Scientist: The target is sulfurtransferase complex subunit TusB from Methanobacteriales: MRVGYIVTKTPAENGFNTFMQFLKLYMKKEEVYVYLIGDGVYCARKGHQQSVKIQKIIENGRLYALSEDLAARGISPGQTFPGTEIIPGYPELVVSIMEDMAQVLTF

The starting design is a 66-residue minibinder: SRAKELYKEVIVEGLRPFFTWQAIEGGSVSPAYIKRLRRQFIDIVNNTSPSDPVGLKRALDELMAQ

A model of the two together, with the target as the first chain:
Amino acid sequence: MRVGYIVTKTPAENGFNTFMQFLKLYMKKEEVYVYLIGDGVYCARKGHQQSVKIQKIIENGRLYALSEDLAARGISPGQTFPGTEIIPGYPELVVSIMEDMAQVLTF
Amino acid sequence: SRAKELYKEVIVEGLRPFFTWQAIEGGSVSPAYIKRLRRQFIDIVNNTSPSDPVGLKRALDELMAQ
Repeated sequence: MRVGYIVTKTPAENGFNTFMQFLKLYMKKEEVYVYLIGDGVYCARKGHQQSVKIQKIIENGRLYALSEDLAARGISPGQTFPGTEIIPGYPELVVSIMEDMAQVLTF
Repeated sequence: SRAKELYKEVIVEGLRPFFTWQAIEGGSVSPAYIKRLRRQFIDIVNNTSPSDPVGLKRALDELMAQ
């Protein structure tokens, strides 16, 4: 079963810890797809204190970051973790979620 | 911009019924009906400008009222 995680929180926010707790419940059993939007795209930027957790998502699932949200925050593709997949826009995000996900959680 | 932030919120909130509605109904809603609504949701997003979050919300509310 594919489980999608829409993440709007930075690694420094309490909502990130809640997201990680839910992710731990599903990562062993389900295919994990993480969609970083808004301020959540900071999770994809190298150098933050939660980097090891993000690298685990990339190793065991898929990590997506919205192109326009990265650009608005001055984050270039080279500043993101290797393996971060860039989604061009919200229409492509909605297609990916609606066509491929069985469950979606938002943080 | 404020319009772009509201647009994001409308999309995220609009997705909730597709994943909560099925749980609440206990699987009584037909898979074909859900597939049609999901396709229509995609079409609405593709045809609505990010500068018009009010129009997006109105269209999505009308969709879910069916």

Colleague: All structures and binding outcomes here are computed predictions, not measurements.

Scientist: Take F19I with R38K. Binder Phe19 rests against target Ile97 and Met101 through Val104, while binder Arg38 touches target Met98 and hydrogen-bonds to its backbone. Does this variant bind more or less avidly than the start?

Colleague: Less avidly, by prediction, so the start remains the baseline. No reliable pose emerges. The ring's broad surface or arginine's hydrogen bonding may be missed, but the changes cannot be separated.

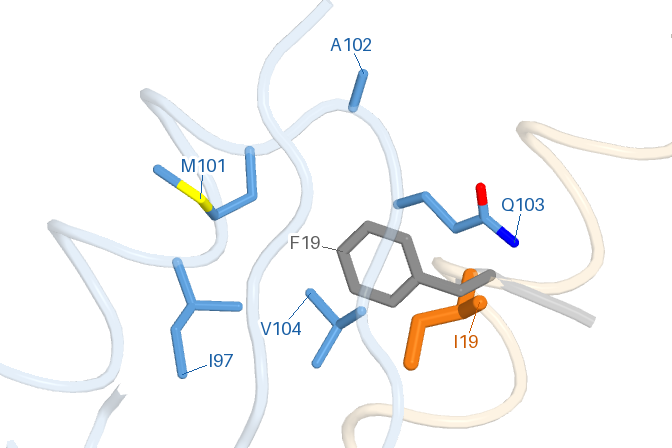
F19I beside target Ile97 and Met101 through Val104, with the old side chain gray, the new one orange and target residues blue. Each close-up shows one of several predicted models, with close polar atoms joined by dashes; the discussion ignores those that don't recur across predictions.

Scientist: Binder Asn46, on helix 2, only grazes target Pro91. True or false: N46R would favor binding.

Colleague: True, by a large predicted margin, and it joins the baseline. Arg46 lies against target Pro91, probably thanks to its longer reach. Binder Glu5, Lys8 and Val45 gain contacts with target Arg73, Gly38 and Tyr90 respectively, although binder Arg39 loses its salt bridge to target Glu99.

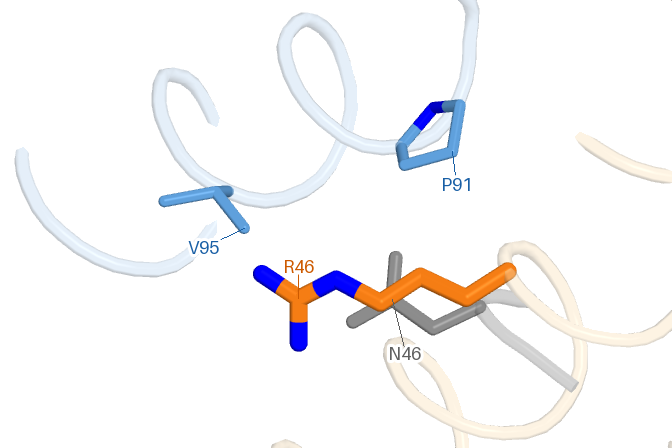
N46R beside target Pro91 and Val95.

Scientist: Binder Tyr33, on helix 2, has no lasting target contact. Would Y33F be a gain or a loss?

Colleague: A predicted loss, so the baseline stands. Phenylalanine, which lacks the hydroxyl, also makes no lasting contact, leaving the result unexplained.

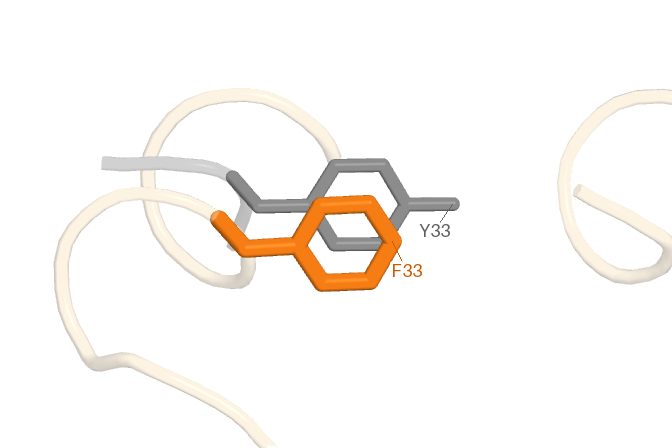
Y33F, with no target residue close enough to draw.

Scientist: On helix 1, binder Leu15 touches target Ile97 and Met98, and binder Phe19 covers the adjoining patch. Does L15Q with F19G improve complementarity?

Colleague: No, predicted binding worsens greatly, and neither is kept. There is no dependable pose. Making one side chain polar and removing the other plausibly strips away hydrophobic packing, and glycine may also loosen the helix.

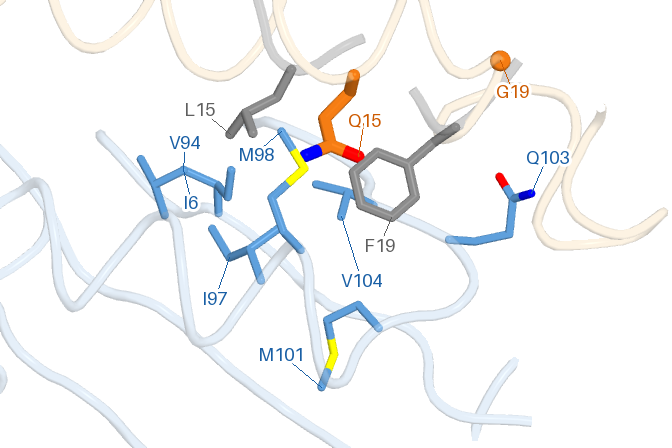
L15Q and F19G laid onto the earlier pose, near target Ile97, Met98 and Val104.

Scientist: Binder Tyr7 leans on target Tyr90, while binder Gly27 has no regular target partner. Is the Y7W and G27P variant a better binder than the baseline?

Colleague: Yes, it is predicted to be better, and both carry forward. Trp7 spans target Tyr90 and Pro91, and binder Lys4 and Lys8 gain salt bridges to target Glu68, while binder Glu5 loses its bridge to target Arg73. The larger ring is a plausible cause, though Pro27, still without a partner, could act through the binder's shape.

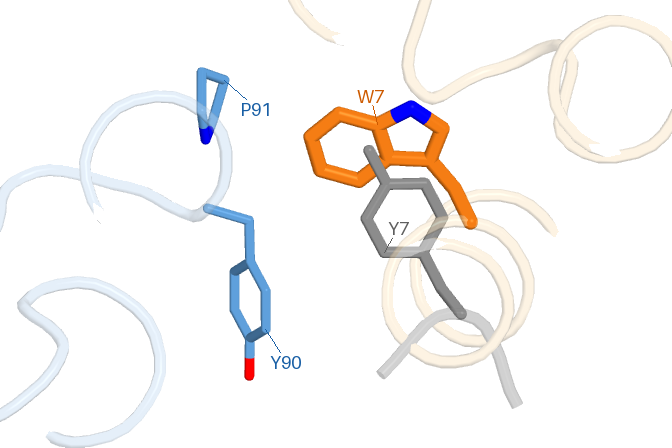
Y7W beside target Tyr90 and Pro91.

Scientist: Binder Ile11 brushes target Tyr90 and Val94, and binder Phe41 sits on target Val94 and Met98. With I11T and F41M, is binding more or less avid?

Colleague: Far less avid in the prediction, so both are dropped. The binder shifts: Thr11 meets target Tyr90 and Leu93, Met41 retains only target Met98, and the salt bridges to target Glu68 disappear. A polar threonine and a flexible methionine may suit this greasy surface poorly.

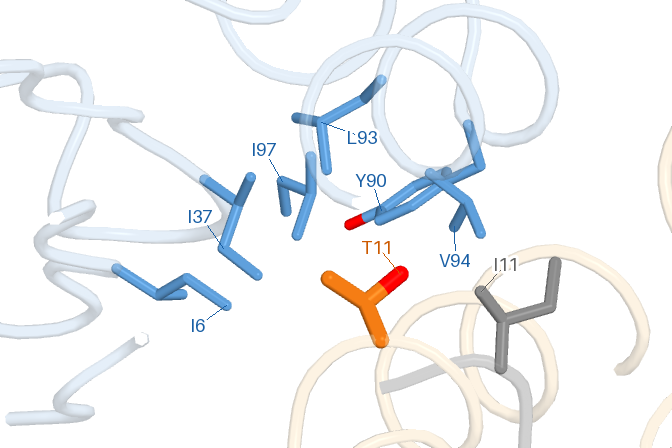
I11T among target Tyr90, Leu93, Val94 and their neighbors.

Scientist: Binder Lys4 forms a salt bridge with target Glu68. True or false: K4R would favor binding.

Colleague: True, as modelled, and Arg4 enters the baseline. It makes the same bridge, so no new partner explains the gain. Its broad guanidinium group may simply meet the carboxylate with better geometry.

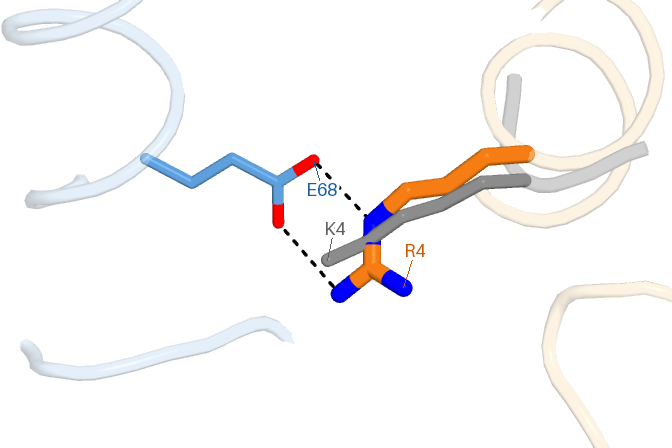
K4R beside target Glu68.

Scientist: Neither binder Arg36, on helix 2, nor binder Thr48, in a loop, consistently touches the target. Would R36E with T48I be a gain or a loss?

Colleague: A large predicted loss, and the baseline stays. Neither new residue engages the target, but binder Lys8 loses target Glu68 and sits near the like-charged target Arg73, while binder Val12 leaves target Ile37. Any effect is presumably indirect.

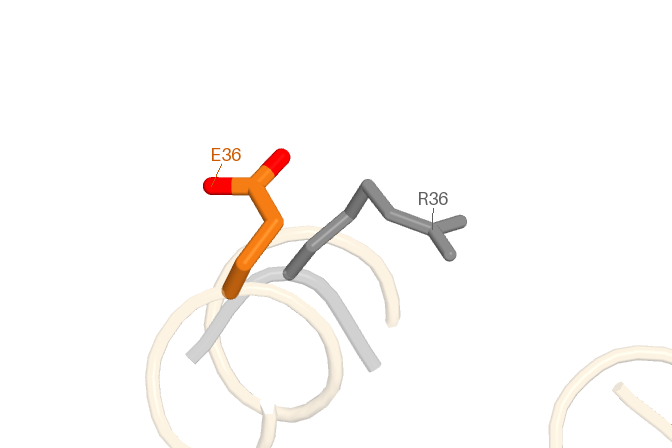
R36E, with no target residue close enough to draw.

Scientist: Binder Phe19 now covers target Ile97, Met98 and Ala102 through Val104, and binder Arg38 hydrogen-bonds to the backbone of target Met98 and Met101. Does F19V with R38Y improve complementarity?

Colleague: No, computed binding worsens sharply, so neither stays. The variant cannot be placed with confidence. Valine probably covers too little surface, and tyrosine is unlikely to reproduce arginine's backbone bonds.

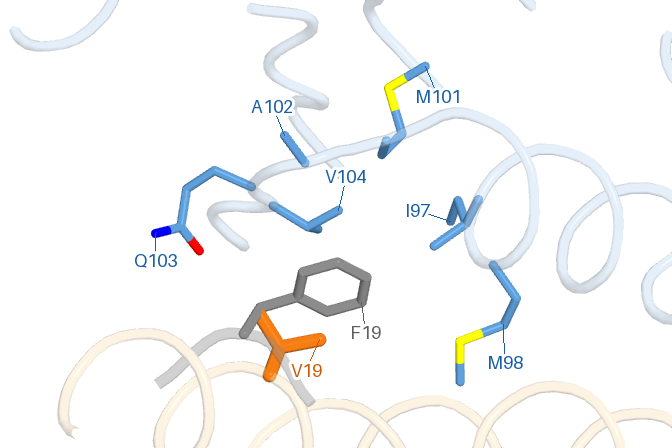
F19V laid onto the earlier pose, near target Ile97, Met98 and Val104.

Scientist: What about T48I alone, at that binder loop position without a steady partner? Is this variant a better binder?

Colleague: No, it is predicted to be far poorer, and Thr48 stays. Ile48 remains off the interface, while binder Ile11 gains target Tyr90 and binder Val12 loses target Ile37. The contacts explain little, but this change is costly even without R36E. Perhaps threonine's hydroxyl supports the loop.

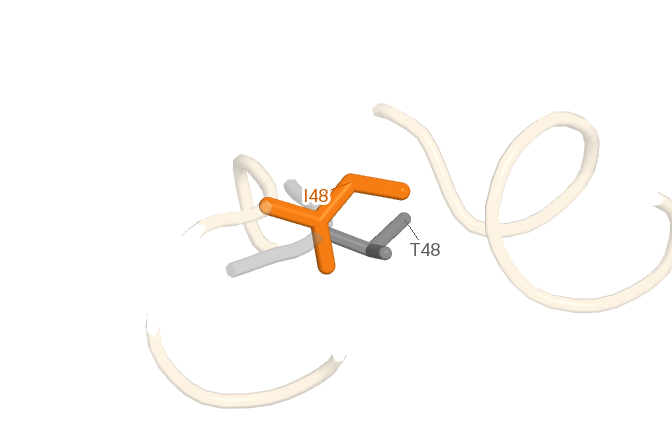
T48I, with the old binder laid onto the new pose and no target residue close enough to draw.

Scientist: Binder Lys8 pairs with target Glu68 and Asp69 and lies along target Tyr90, while binder Phe19 covers the patch around target Ile97. Does K8R with F19T bind more or less avidly?

Colleague: Much less avidly, the prediction says, and both are discarded. Arg8 touches target Ile37, Gly38 and Tyr90, but loses the salt bridges and approaches target Arg73. Thr19 reaches only target Val104. Either poorer charge pairing or reduced packing could be responsible.

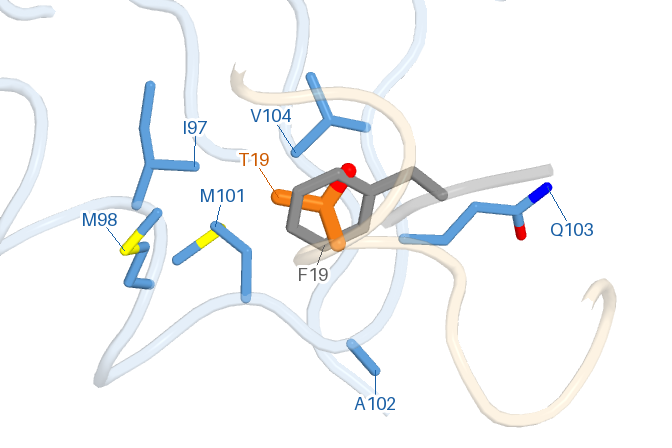
F19T near target Ile97, Met98 and Val104.

Scientist: K8T and R38V replace the binder's lysine at target Glu68 and Asp69 and its arginine at the backbone of target Met98 and Met101. True or false: together they would favor binding.

Colleague: False; they are expected to disfavor it strongly, so the baseline holds. Thr8 touches target Ile37 and hydrogen-bonds to target Tyr90, and Val38 still meets target Met98. The original salt bridges and backbone bonds are gone, suggesting that short, uncharged side chains cannot fill these roles.

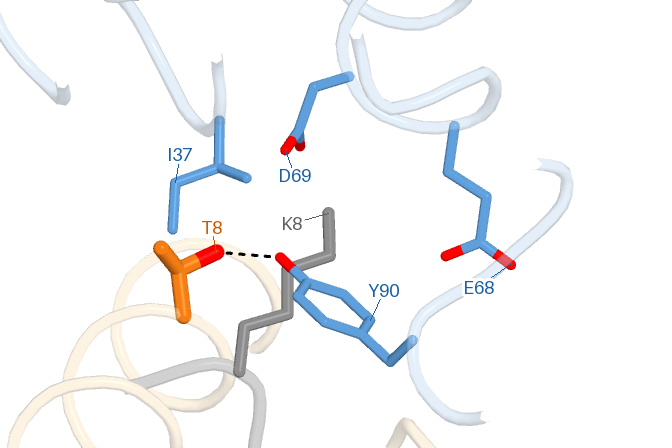
K8T near target Ile37, Glu68, Asp69 and Tyr90.

Scientist: Binder Ile42, on helix 2, nestles against target Val95 and Met98. Would I42V be a gain or a loss?

Colleague: A large computed loss, so Ile42 remains. Valine keeps the same partners, while binder Val12 loses target Ile37. The missing carbon may loosen the fit, although the contacts hardly account for so large an effect.

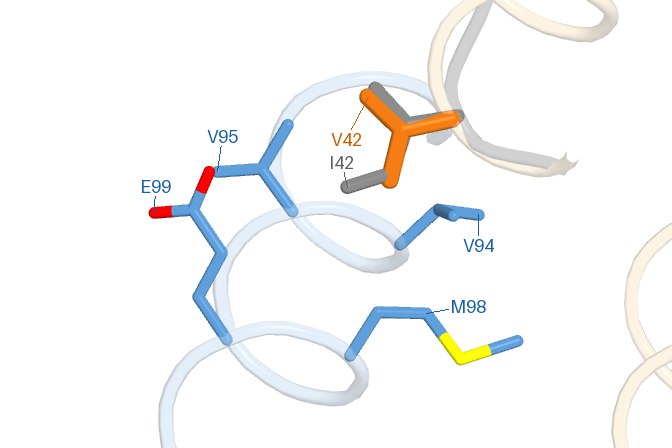
I42V beside target Val94, Val95, Met98 and Glu99.

Scientist: Binder Pro17, in helix 1, and binder Tyr33 both lack stable target contacts. Does P17D with Y33F improve complementarity?

Colleague: Yes, predicted binding improves, and both join the baseline. Neither new residue engages the target, but binder Ile11 gains target Tyr90 and binder Leu15 gains target Ile6, while binder Phe19 releases target Ala102. Removing proline may let the helix settle. Y33F alone fares worse on an earlier baseline, which hints at P17D without isolating it.

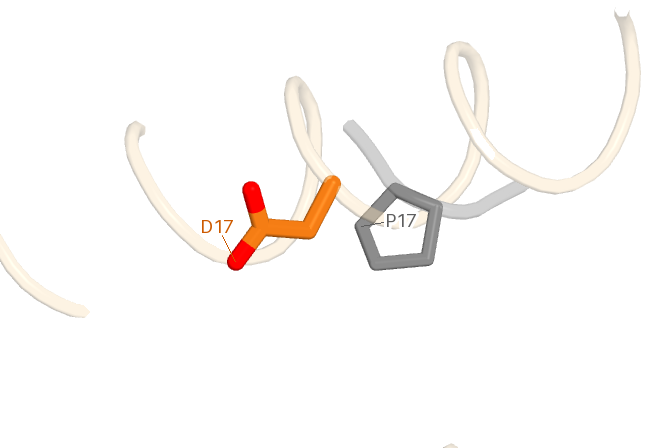
P17D, with no target residue close enough to draw.

Scientist: Binder Phe41 presses on target Val94 and Met98. Is the F41Y variant a better binder?

Colleague: No, they are predicted to be on par, and Phe41 stays. Tyrosine keeps the same partners, so the ring seems to do the work, with the hydroxyl merely tolerated.

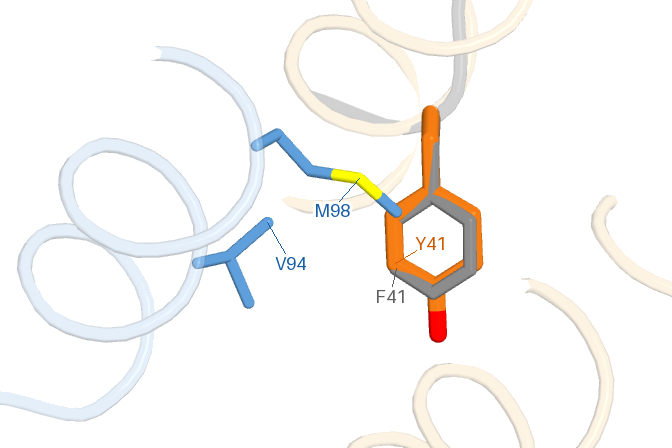
F41Y beside target Val94 and Met98.

Scientist: Binder Ile11 now rests on target Tyr90. Does I11F bind more or less avidly?

Colleague: About equally, as modelled, so Ile11 is retained. Phe11 extends across target Tyr90, Leu93 and Val94, and binder Arg16 hydrogen-bonds to target Thr106. However, binder Trp7 loses target Pro91, and binder Lys8 no longer packs against target Glu68. The gains and losses may cancel.

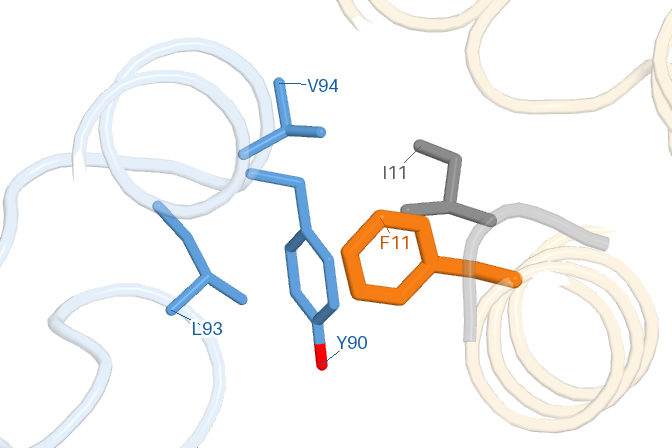
I11F beside target Tyr90, Leu93 and Val94.

Scientist: Binder Ile11 touches target Tyr90, and binder Leu15 touches target Ile6, Ile97 and Met98. True or false: I11P with L15F would favor binding.

Colleague: False; predicted binding falls steeply, and neither is adopted. Both positions keep their partners, and Phe15 adds target Val94, but binder Trp7 and Val45 lose target Pro91. Proline may distort helix 1, or the bulkier ring may displace it.

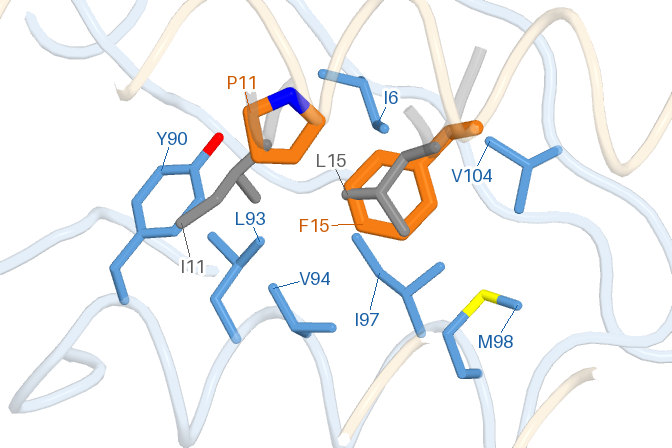
I11P and L15F among target Ile6, Tyr90, Val94, Ile97 and Met98.

Scientist: Binder Val12 sits against target Ile37. Would V12S be a gain or a loss?

Colleague: Neither, by prediction, so Val12 stays. Serine only skims target Ile37, which suggests that this contact matters little. Its disappearance in several poorer variants is therefore unlikely to explain them by itself.

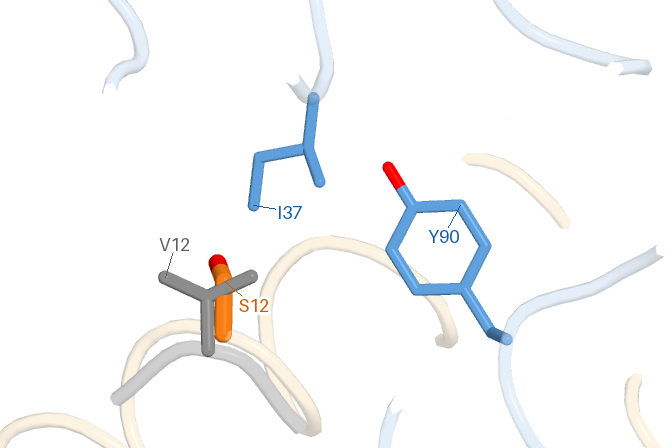
V12S near target Ile37 and Tyr90.

Scientist: Binder Arg4 pairs with target Glu68, and binder Phe19 covers target Ile97, Met98, Gln103 and Val104. Does R4K with F19V improve complementarity?

Colleague: No, modelled binding is far worse, and the baseline is unchanged. Lys4 keeps the salt bridge, but Val19 touches only target Val104. Lost ring packing is a likely cause, though undoing the favorable K4R may contribute.

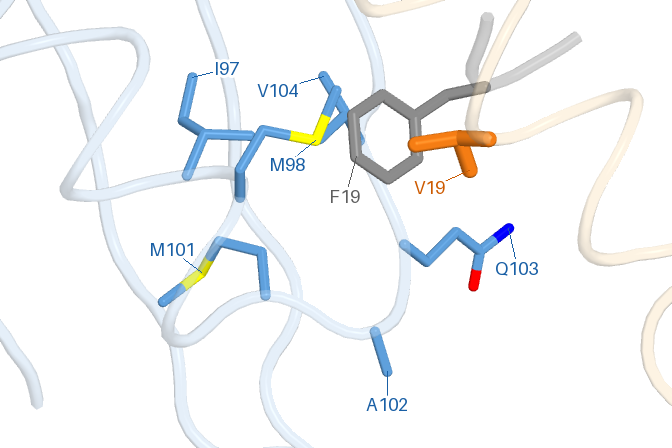
F19V near target Ile97, Met98, Gln103 and Val104.

Scientist: Which design is best overall?

Colleague: The one carrying K4R, Y7W, P17D, G27P, Y33F and N46R. It has a confidently modelled interface and is predicted to bind far better than the start: SRARELWKEVIVEGLRDFFTWQAIEGPSVSPAFIKRLRRQFIDIVRNTSPSDPVGLKRALDELMAQ

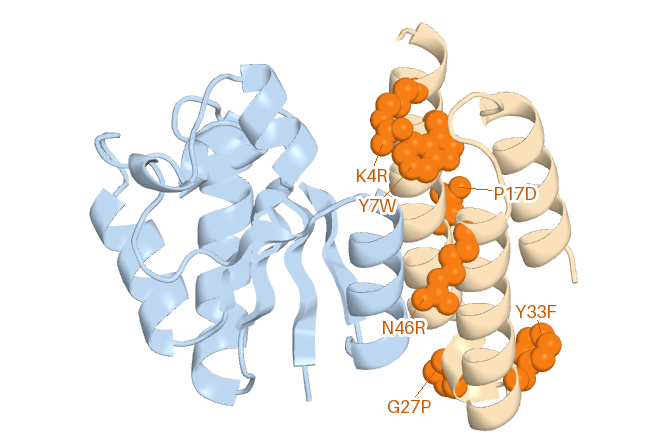
The whole final complex, with the target pale blue, the binder pale orange and side chains that differ from the start as orange spheres.

Scientist: What does this target want from a binder?

Colleague: The predictions favor hydrophobic coverage of the target helix from Tyr90 to Met98 and the neighboring strand. On binder helix 1, that means a large aromatic at position 7 for target Tyr90 and Pro91, isoleucine or phenylalanine at 11, and Leu15, Phe18 and Phe19 around target Ile97 and Met98. Every variant replacing Phe19 fares worse, though each carries another change. On binder helix 2, they favor an aromatic at 41 and isoleucine at 42, with Val45 against target Pro91 and Val94. Arginine at 46 brings a large predicted gain, although its contact with target Pro91 is not evident in the final complex.

Around that core, the predictions favor long, positive binder side chains: Arg4 for target Glu68, Lys8 for target Glu68 and Asp69, and Arg38 for the backbone of target Met98 and Met101. Binder position 12 tolerates serine. They disfavor trimming binder Ile42 to valine or putting isoleucine at loop position 48. On the weaker evidence of paired changes, they also argue against shrinking binder Phe19, replacing binder Lys8 or Arg38, and placing proline in the middle of helix 1.